Mutating a nanobody against ribonuclease VapC

The target is ribonuclease VapC from Rhizobiaceae: MIILDTNVVSEPLRKMPSERVLAWLDAQPAEALYLTTITAAEILSGMAIMPDGRRKDTLREALEHLLSTVFRGRILPFDMQAAREFAVISQKAREKGAGVGLADAQIAAIAVATGFSVATRDVTPFTASGLHVINPWTA

The starting nanobody, numbered sequentially rather than by an antibody scheme: EVQLVESGGGLVQAGGSLGLSCSASGLIFSISMMGWYRQAPGKQREFVARITLNGDKNYADTVKGRFTISRDNAKNTVYLQMNSLKPEDTAVYYCSSRPAVQPSYWGQGTLVTVSS

Structure prediction before any mutation:
């Protein structure tokens, strides 16, 4: 089971998607891919600030389909177990003087709580938490 | 059930033109990234052209300037116009559709043969 970080989810929606990432997605069983509510919030927020127009309307339809149909039952919440893991991750980062972005720390906490792997372009925040991390751009 | 059906393949002389089409059903076409790939005998399948849900177009270097991808969302159809065809363009051409981050769906392919 693999949690897709925001950068992986966004890649097929970009103007010029990476063929390597698309091929990696094609190689995965669809039912093995998961999102988090953290990623859902990020992609919905990114859409909400776009200028009104056809591009925004098309993205809204795509995101509604993604969240309500494609990933139905496979969007992991930031729950109490994740909150406990987040506290551990944050304390360890503070002890090392490392800055970890809030969203990355929250996704890492969900991954630790579930035991899932993480697919992301930026592996460093997640490998520091002892997670199995996949970079689809180099995999 | 998602279905992608290619048509328009055939035999054409070098320097000629050919138009491919791919009809899609069982998916929300307007939000799908559509593409064309090709596979020559004994070779790996390679990217040819892509059109995103927002209409952005990408081409392989080997076809840029000669091939044009387009889509008609009202007809659930993606097109590949191939001009200035060369013998090395001979391949089975496959339509692809990607709904967001899910794995692509693939058509059965249509054969294009370019004779010298």
């Amino acid at each position: 089971m693999i949690i897709l970080d925001t950068n992986v989810v966004s890649e097929p929606l970009r103007k010029m998607p990476s063929e390597r990432v698309l091929a990696w997605l094609d190689a995965q069983p669809a039912e093995a891919l998961y999102l988090t509510t953290i990623t859902a919030a990020e992609i919905l927020s990114g859409m909400a600030i776009m200028p009104d127009g056809r591009r925004k309307d098309t993205l809204r339809e795509a995101l509604e389909h993604l969240l309500s149909t494609v990933f139905r039952g496979r969007i992991l919440p930031f729950d109490m177990q994740a909150a406990r893991e987040f506290a551990v991750i944050s304390q360890k980062a503070r002890e090392k003087g490392a800055g970890v972005g809030l969203a990355d720390a929250q996704i890492a906490a969900i991954a630790v709580a579930t035991g899932f792997s993480v697919a992301t372009r930026d592996v460093t925040p997640f490998t520091a938490s002892g997670l199995h991390v996949i970079n689809p751009w180099t995999a | 059930e998602v279905q992608l059906v290619e048509s328009g393949g055939g035999l054409v002389q070098a320097g000629g033109s050919l138009g491919l089409s791919c009809s899609a059903s069982g998916l929300i076409f307007s939000i799908s990234m559509m593409g064309w790939y090709r596979q020559a005998p004994g070779k790996q399948r390679e990217f040819v052209a892509r059109i995103t849900l927002n209409g952005d177009k990408n081409y392989a270097d080997t076809v840029k300037g000669r091939f044009t991808i387009s889509r008609d969302n009202a007809k659930n159809t993606v097109y590949l116009q191939m001009n200035s065809l060369k013998p090395e363009d001979t391949a089975v051409y496959y339509c692809s559709s990607r709904p967001a981050v899910q794995p692509s769906y693939w058509g059965q392919g249509t054969l294009v043969t370019v004779s010298s």

Every structure and binding outcome here is a computed prediction, with no measurement behind it.

1. The first mutant is Asn58→Tyr in the binder's CDR2, where asparagine hydrogen-bonds to the backbone of target Lys15 and touches Met16. With this mutation, the binder is predicted to fall far behind the starting design. Tyrosine still touches Met16 but loses the hydrogen bond, suggesting that the small amide suits this target loop better than a bulky ring. Asn58 stays.

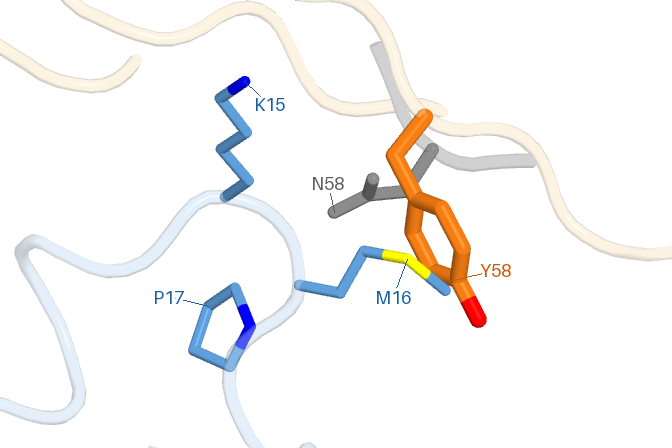
Asn58→Tyr beside target Lys15, Met16 and Pro17, with the old side chain gray, the new one orange and target residues blue. Here and below, any dashes link polar atoms that lie close in one sampled model; the discussion ignores those that don't recur across predictions.

2. Arg98→Ser replaces a CDR3 residue that forms a salt bridge with target Asp26, hydrogen-bonds to the Leu22 backbone and lies against Pro12 and Leu22. In this model, the binder appears much worse at binding. The mutant cannot be placed reliably on the target, but serine presumably lacks the reach and charge for those interactions. Arg98 stays.

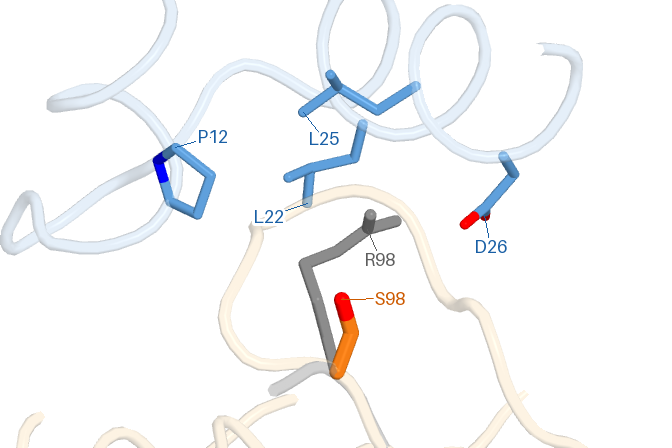
Arg98→Ser, overlaid on the earlier design's pose, with target Pro12, Leu22, Leu25 and Asp26.

3. Asn54→Leu and Gly55→Asp in CDR2 come with Pro103→Arg in CDR3. Asn54 touches target Arg55, Gly55 has no consistent partner, and Pro103 rests on target Asp26 and Ala30. Swapped in together, they boost predicted binding. Leu54 lies against target Arg55 and Thr58 and makes a backbone hydrogen bond to Arg55, while the binder's Asp55 and Arg103 make little or no contact. The added packing may help, though no mutation can be credited alone. This becomes the working design.

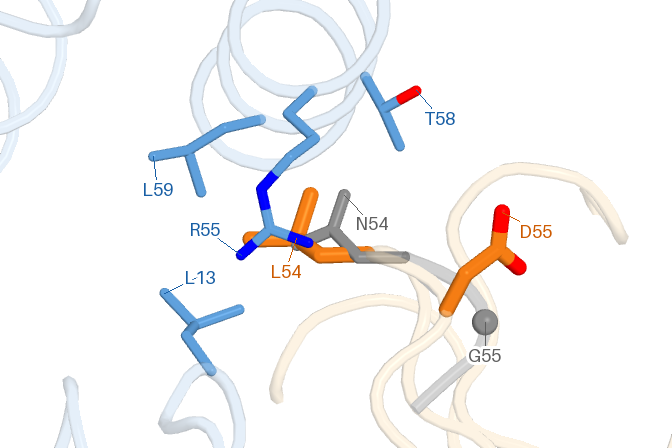
Asn54→Leu and Gly55→Asp with target Leu13, Arg55, Thr58 and Leu59.

4. Ile28→Val and Ile31→Gly in CDR1 join Thr52→Leu in CDR2. Both isoleucines touch target His65, Ile31 also meets Glu61 and Ala62, and Thr52 grazes the target loop around Lys15. The model suggests that affinity ends up far lower. Leu52 settles against target Lys15 and Pro17, but both shortened CDR1 residues lose their hold on the helix, which may outweigh that gain. None is kept.

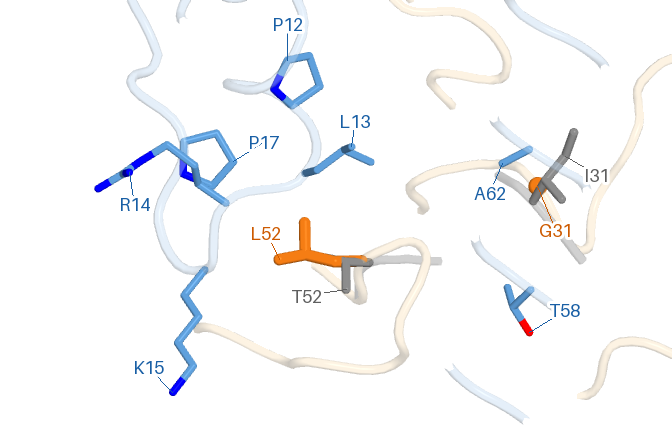
Thr52→Leu and Ile31→Gly with target residues including Lys15, Pro17 and Ala62.

5. Ser104→Thr alters a CDR3 residue that hydrogen-bonds to target Asp26 through both backbone and side chain. The prediction looks neutral for binding. Threonine makes both bonds too, probably because it preserves the hydroxyl group. The working design keeps serine.

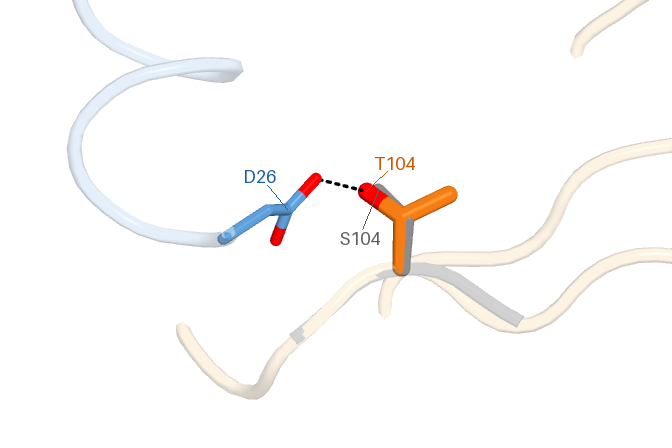
Ser104→Thr beside target Asp26.

6. Pro99→Phe changes a CDR3 residue with no lasting target contact. With phenylalanine included, the binder is expected to outbind the working design. The ring lies against target Ala62, His65, Leu66 and Val70, and the binder's Val101 gains target Leu4 and Leu25 while losing Leu13. Covering a largely nonpolar helical patch is the likely benefit. Phe99 is carried forward.

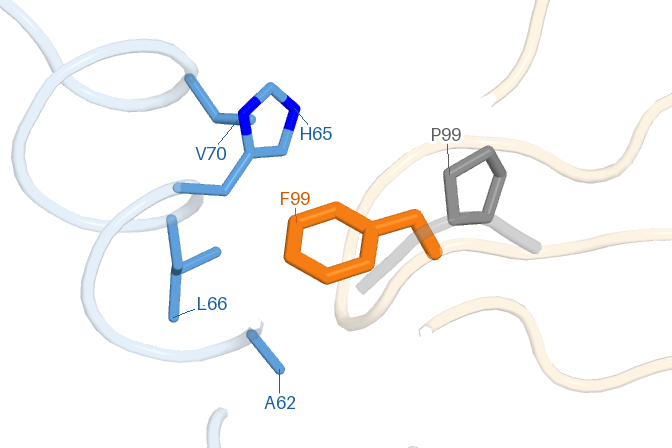
Pro99→Phe with target Ala62, His65, Leu66 and Val70.

7. Leu53→Tyr in CDR2 accompanies Arg98→Trp and Phe99→Leu. Leu53 touches target Thr58, Arg98 holds target Leu22 and Asp26, and Phe99 covers the helical patch. The modelled binder comes out much worse at binding. Tyr53 adds target Leu13, Leu59 and Ala62, but Trp98 loses the salt bridge and hydrogen bond, and Leu99 reaches only target Val70. The CDR3 losses plausibly dominate, and the mutant is dropped.

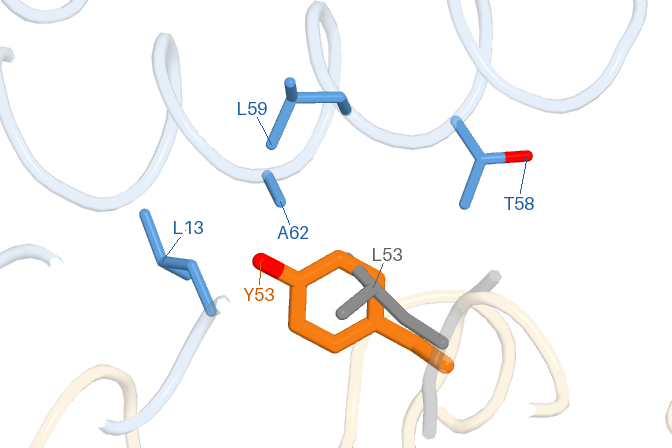
Leu53→Tyr with target Leu13, Thr58, Leu59 and Ala62.

8. Arg98→Leu, Phe99→Arg and Val101→Asn all fall in CDR3. The first two positions hold the contacts just described, while Val101 sits among target Leu4, Val9, Pro12, Leu25 and Phe71. Placed in the working design, they severely impair predicted binding. No reliable binding arrangement emerges, so the new contacts are unknown. Removing a salt bridge while offering polar groups to two nonpolar surfaces is a likely cause. All three are discarded.

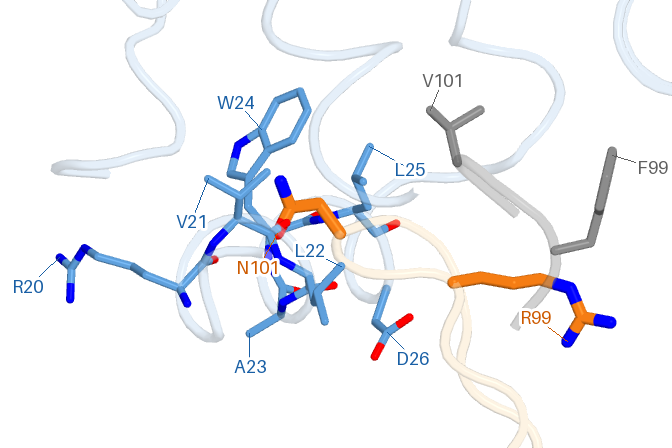
Phe99→Arg and Val101→Asn, overlaid on the earlier design's pose, with target Arg20 through Asp26.

9. Leu53→Asn, Arg98→Trp and Val101→Ile change the residues facing target Thr58, Asp26 and the hydrophobic cluster around Phe71, respectively. The model puts affinity far lower than before. Asn53 keeps its contact and Ile101 keeps most of the cluster, but Trp98 again lacks arginine's polar bonds. That loss is the leading suspect, although it is not isolated here. The working design stands.

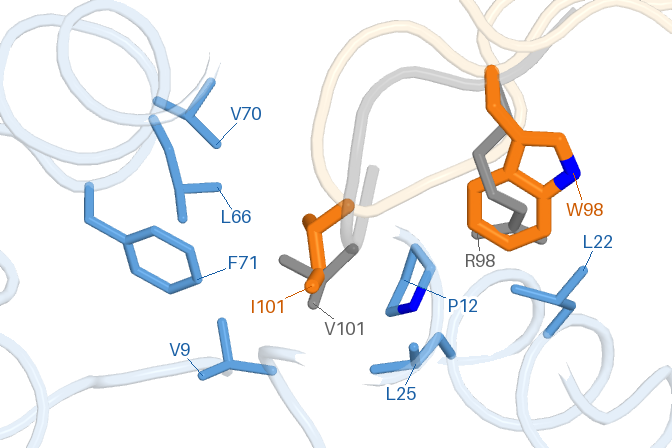
Val101→Ile and Arg98→Trp with target residues including Val9, Pro12, Leu22, Leu25 and Phe71.

10. Ile31→Glu, Phe99→Tyr and Val101→Asp replace two residues on the target's His65 helix and one in its hydrophobic cluster. Predicted binding seems to suffer badly. Glu31 hydrogen-bonds to target His65 but sits near the like-charged Glu61. Tyr99 retains only target Val70, and Asp101 puts a charge against target Val9, Leu25 and Phe71. Repulsion, lost packing and the cost of burying a charge could all contribute. None is retained.

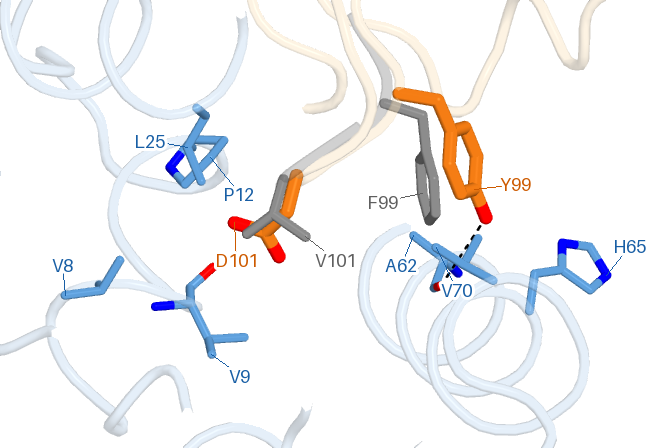
Val101→Asp and Phe99→Tyr with target residues including Val9, Leu25, His65 and Val70.

11. Gln102→Leu, Arg103→Pro and Ser104→Thr alter the end of CDR3. Gln102 touches target Val70, while Arg103 brushes target Asp26 and Ser104 hydrogen-bonds to it. With these included, the binder is predicted to track the working design closely. Each replacement keeps its predecessor's contacts, which may explain the tolerance, although Val101 loses target Val9 and Pro12. The set is not adopted.

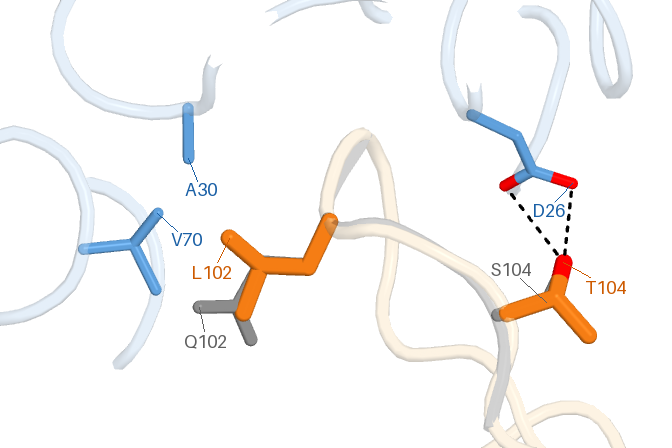
Gln102→Leu and Ser104→Thr with target Asp26, Ala30 and Val70.

12. Ile31→Gln changes the CDR1 residue lying against target Glu61, Ala62 and His65. In this model, binding appears about as good as before. Glutamine keeps Ala62 and hydrogen-bonds to the Glu61 backbone, perhaps offsetting the lost packing without adding a negative charge. Ile31 stays.

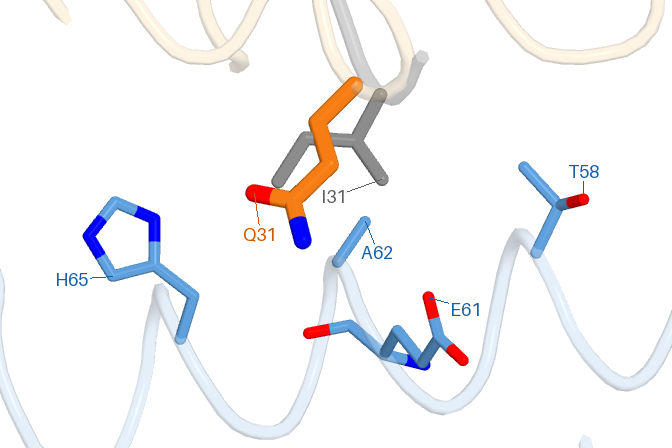
Ile31→Gln with target Thr58, Glu61, Ala62 and His65.

13. Ile28→Leu reshapes a side chain that touches target His65. Swapped into the working design, it leaves predicted binding essentially unaltered. Leucine makes the same contact, so either branched shape seems to serve. A salt bridge also appears between binder Asp55 and target Arg54, without evident benefit. Ile28 stays.

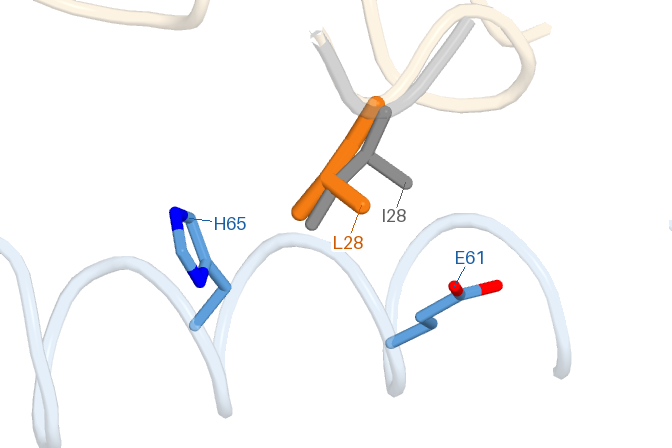
Ile28→Leu beside target Glu61 and His65.

14. Ser30→Asn and Ile31→Tyr in CDR1 come with Val101→Ala. Ser30 skims target Thr58 and Glu61, Ile31 rests on the same helix, and Val101 occupies the hydrophobic cluster. The model suggests lower affinity than before. Asn30 remains peripheral, Tyr31 loses target His65, and Ala101 reaches only target Phe71. Alanine may be too small for the space, though the CDR1 mutations could share the blame. The mutant is set aside.

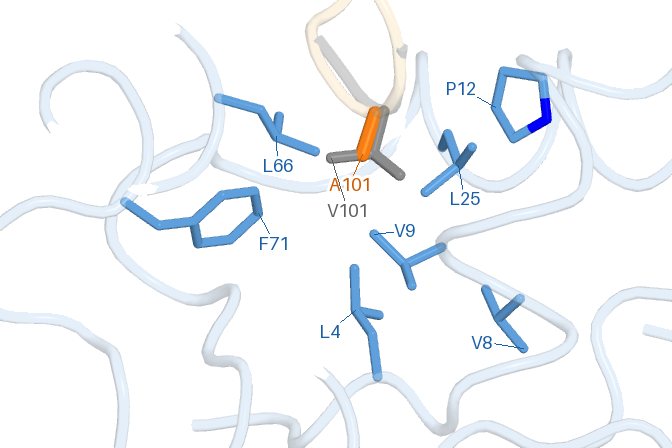
Val101→Ala with target residues including Leu4, Val9, Pro12, Leu25 and Phe71.

15. Ile31→Val, Phe99→Trp and Ala100→Gly change two residues on the target's His65 helix and one that grazes target Pro12, Leu13 and Leu66. The combination seems to hurt predicted binding greatly. Trp99 meets the same target residues as phenylalanine, Val31 loses target His65, and Gly100 only brushes target Pro12. These contacts do not explain so large a drop, though glycine might loosen CDR3. None is kept.

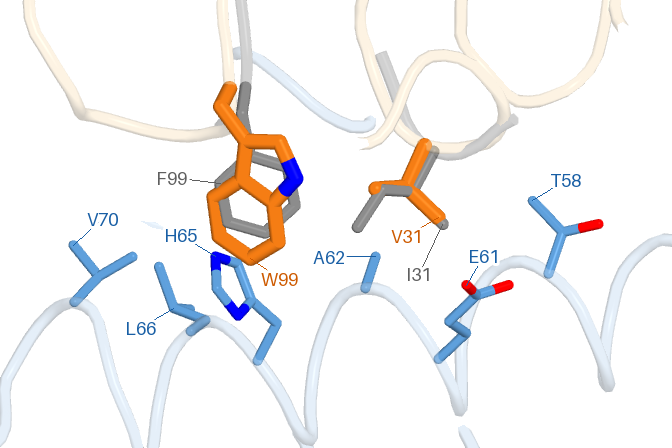
Phe99→Trp and Ile31→Val with target residues including Glu61, Ala62, His65, Leu66 and Val70.

The best design overall carries Asn54→Leu, Gly55→Asp, Pro99→Phe and Pro103→Arg. Its interface is modelled with confidence, and it is predicted to bind far better than the start.

Its sequence is: EVQLVESGGGLVQAGGSLGLSCSASGLIFSISMMGWYRQAPGKQREFVARITLLDDKNYADTVKGRFTISRDNAKNTVYLQMNSLKPEDTAVYYCSSRFAVQRSYWGQGTLVTVSS

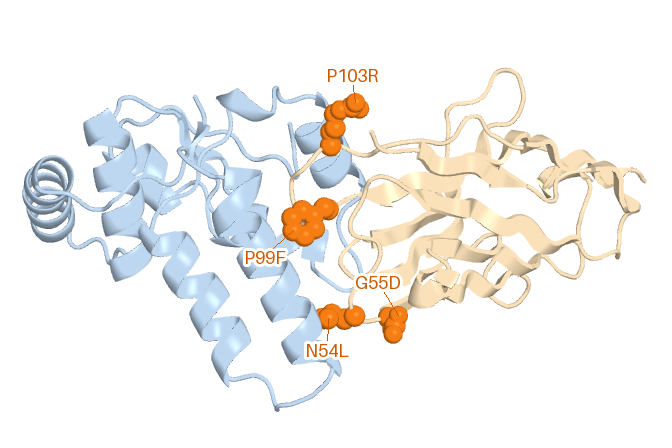
The whole final complex, with the target pale blue, the binder pale orange and side chains that differ from the start as orange spheres.

Against this target, the predictions favor a CDR3 that combines polar anchors with fitted hydrophobic side chains. Arg98 and a hydroxyl at position 104 engage target Asp26, Phe99 covers the target patch from Ala62 to Val70, and Val101 sits in the cluster around target Phe71. Single mutations support the choices at 98 and 99, whereas the case for valine rests on combined ones.

In CDR2, the predictions favor Asn58 for its bond to the target backbone, and Leu54 as part of a triple mutation. Binder Arg50 and Asp56, never varied, supply salt bridges to target Glu19 and Arg55. There is more freedom elsewhere, with leucine tolerated at 28, glutamine at 31 and threonine at 104.

The predictions argue against replacing Arg98 or putting tyrosine at 58. On the less direct evidence of combined mutations, they also disfavor tiny or polar side chains at 101, a negative charge beside target Glu61, and trimming CDR1 until it no longer reaches the helix.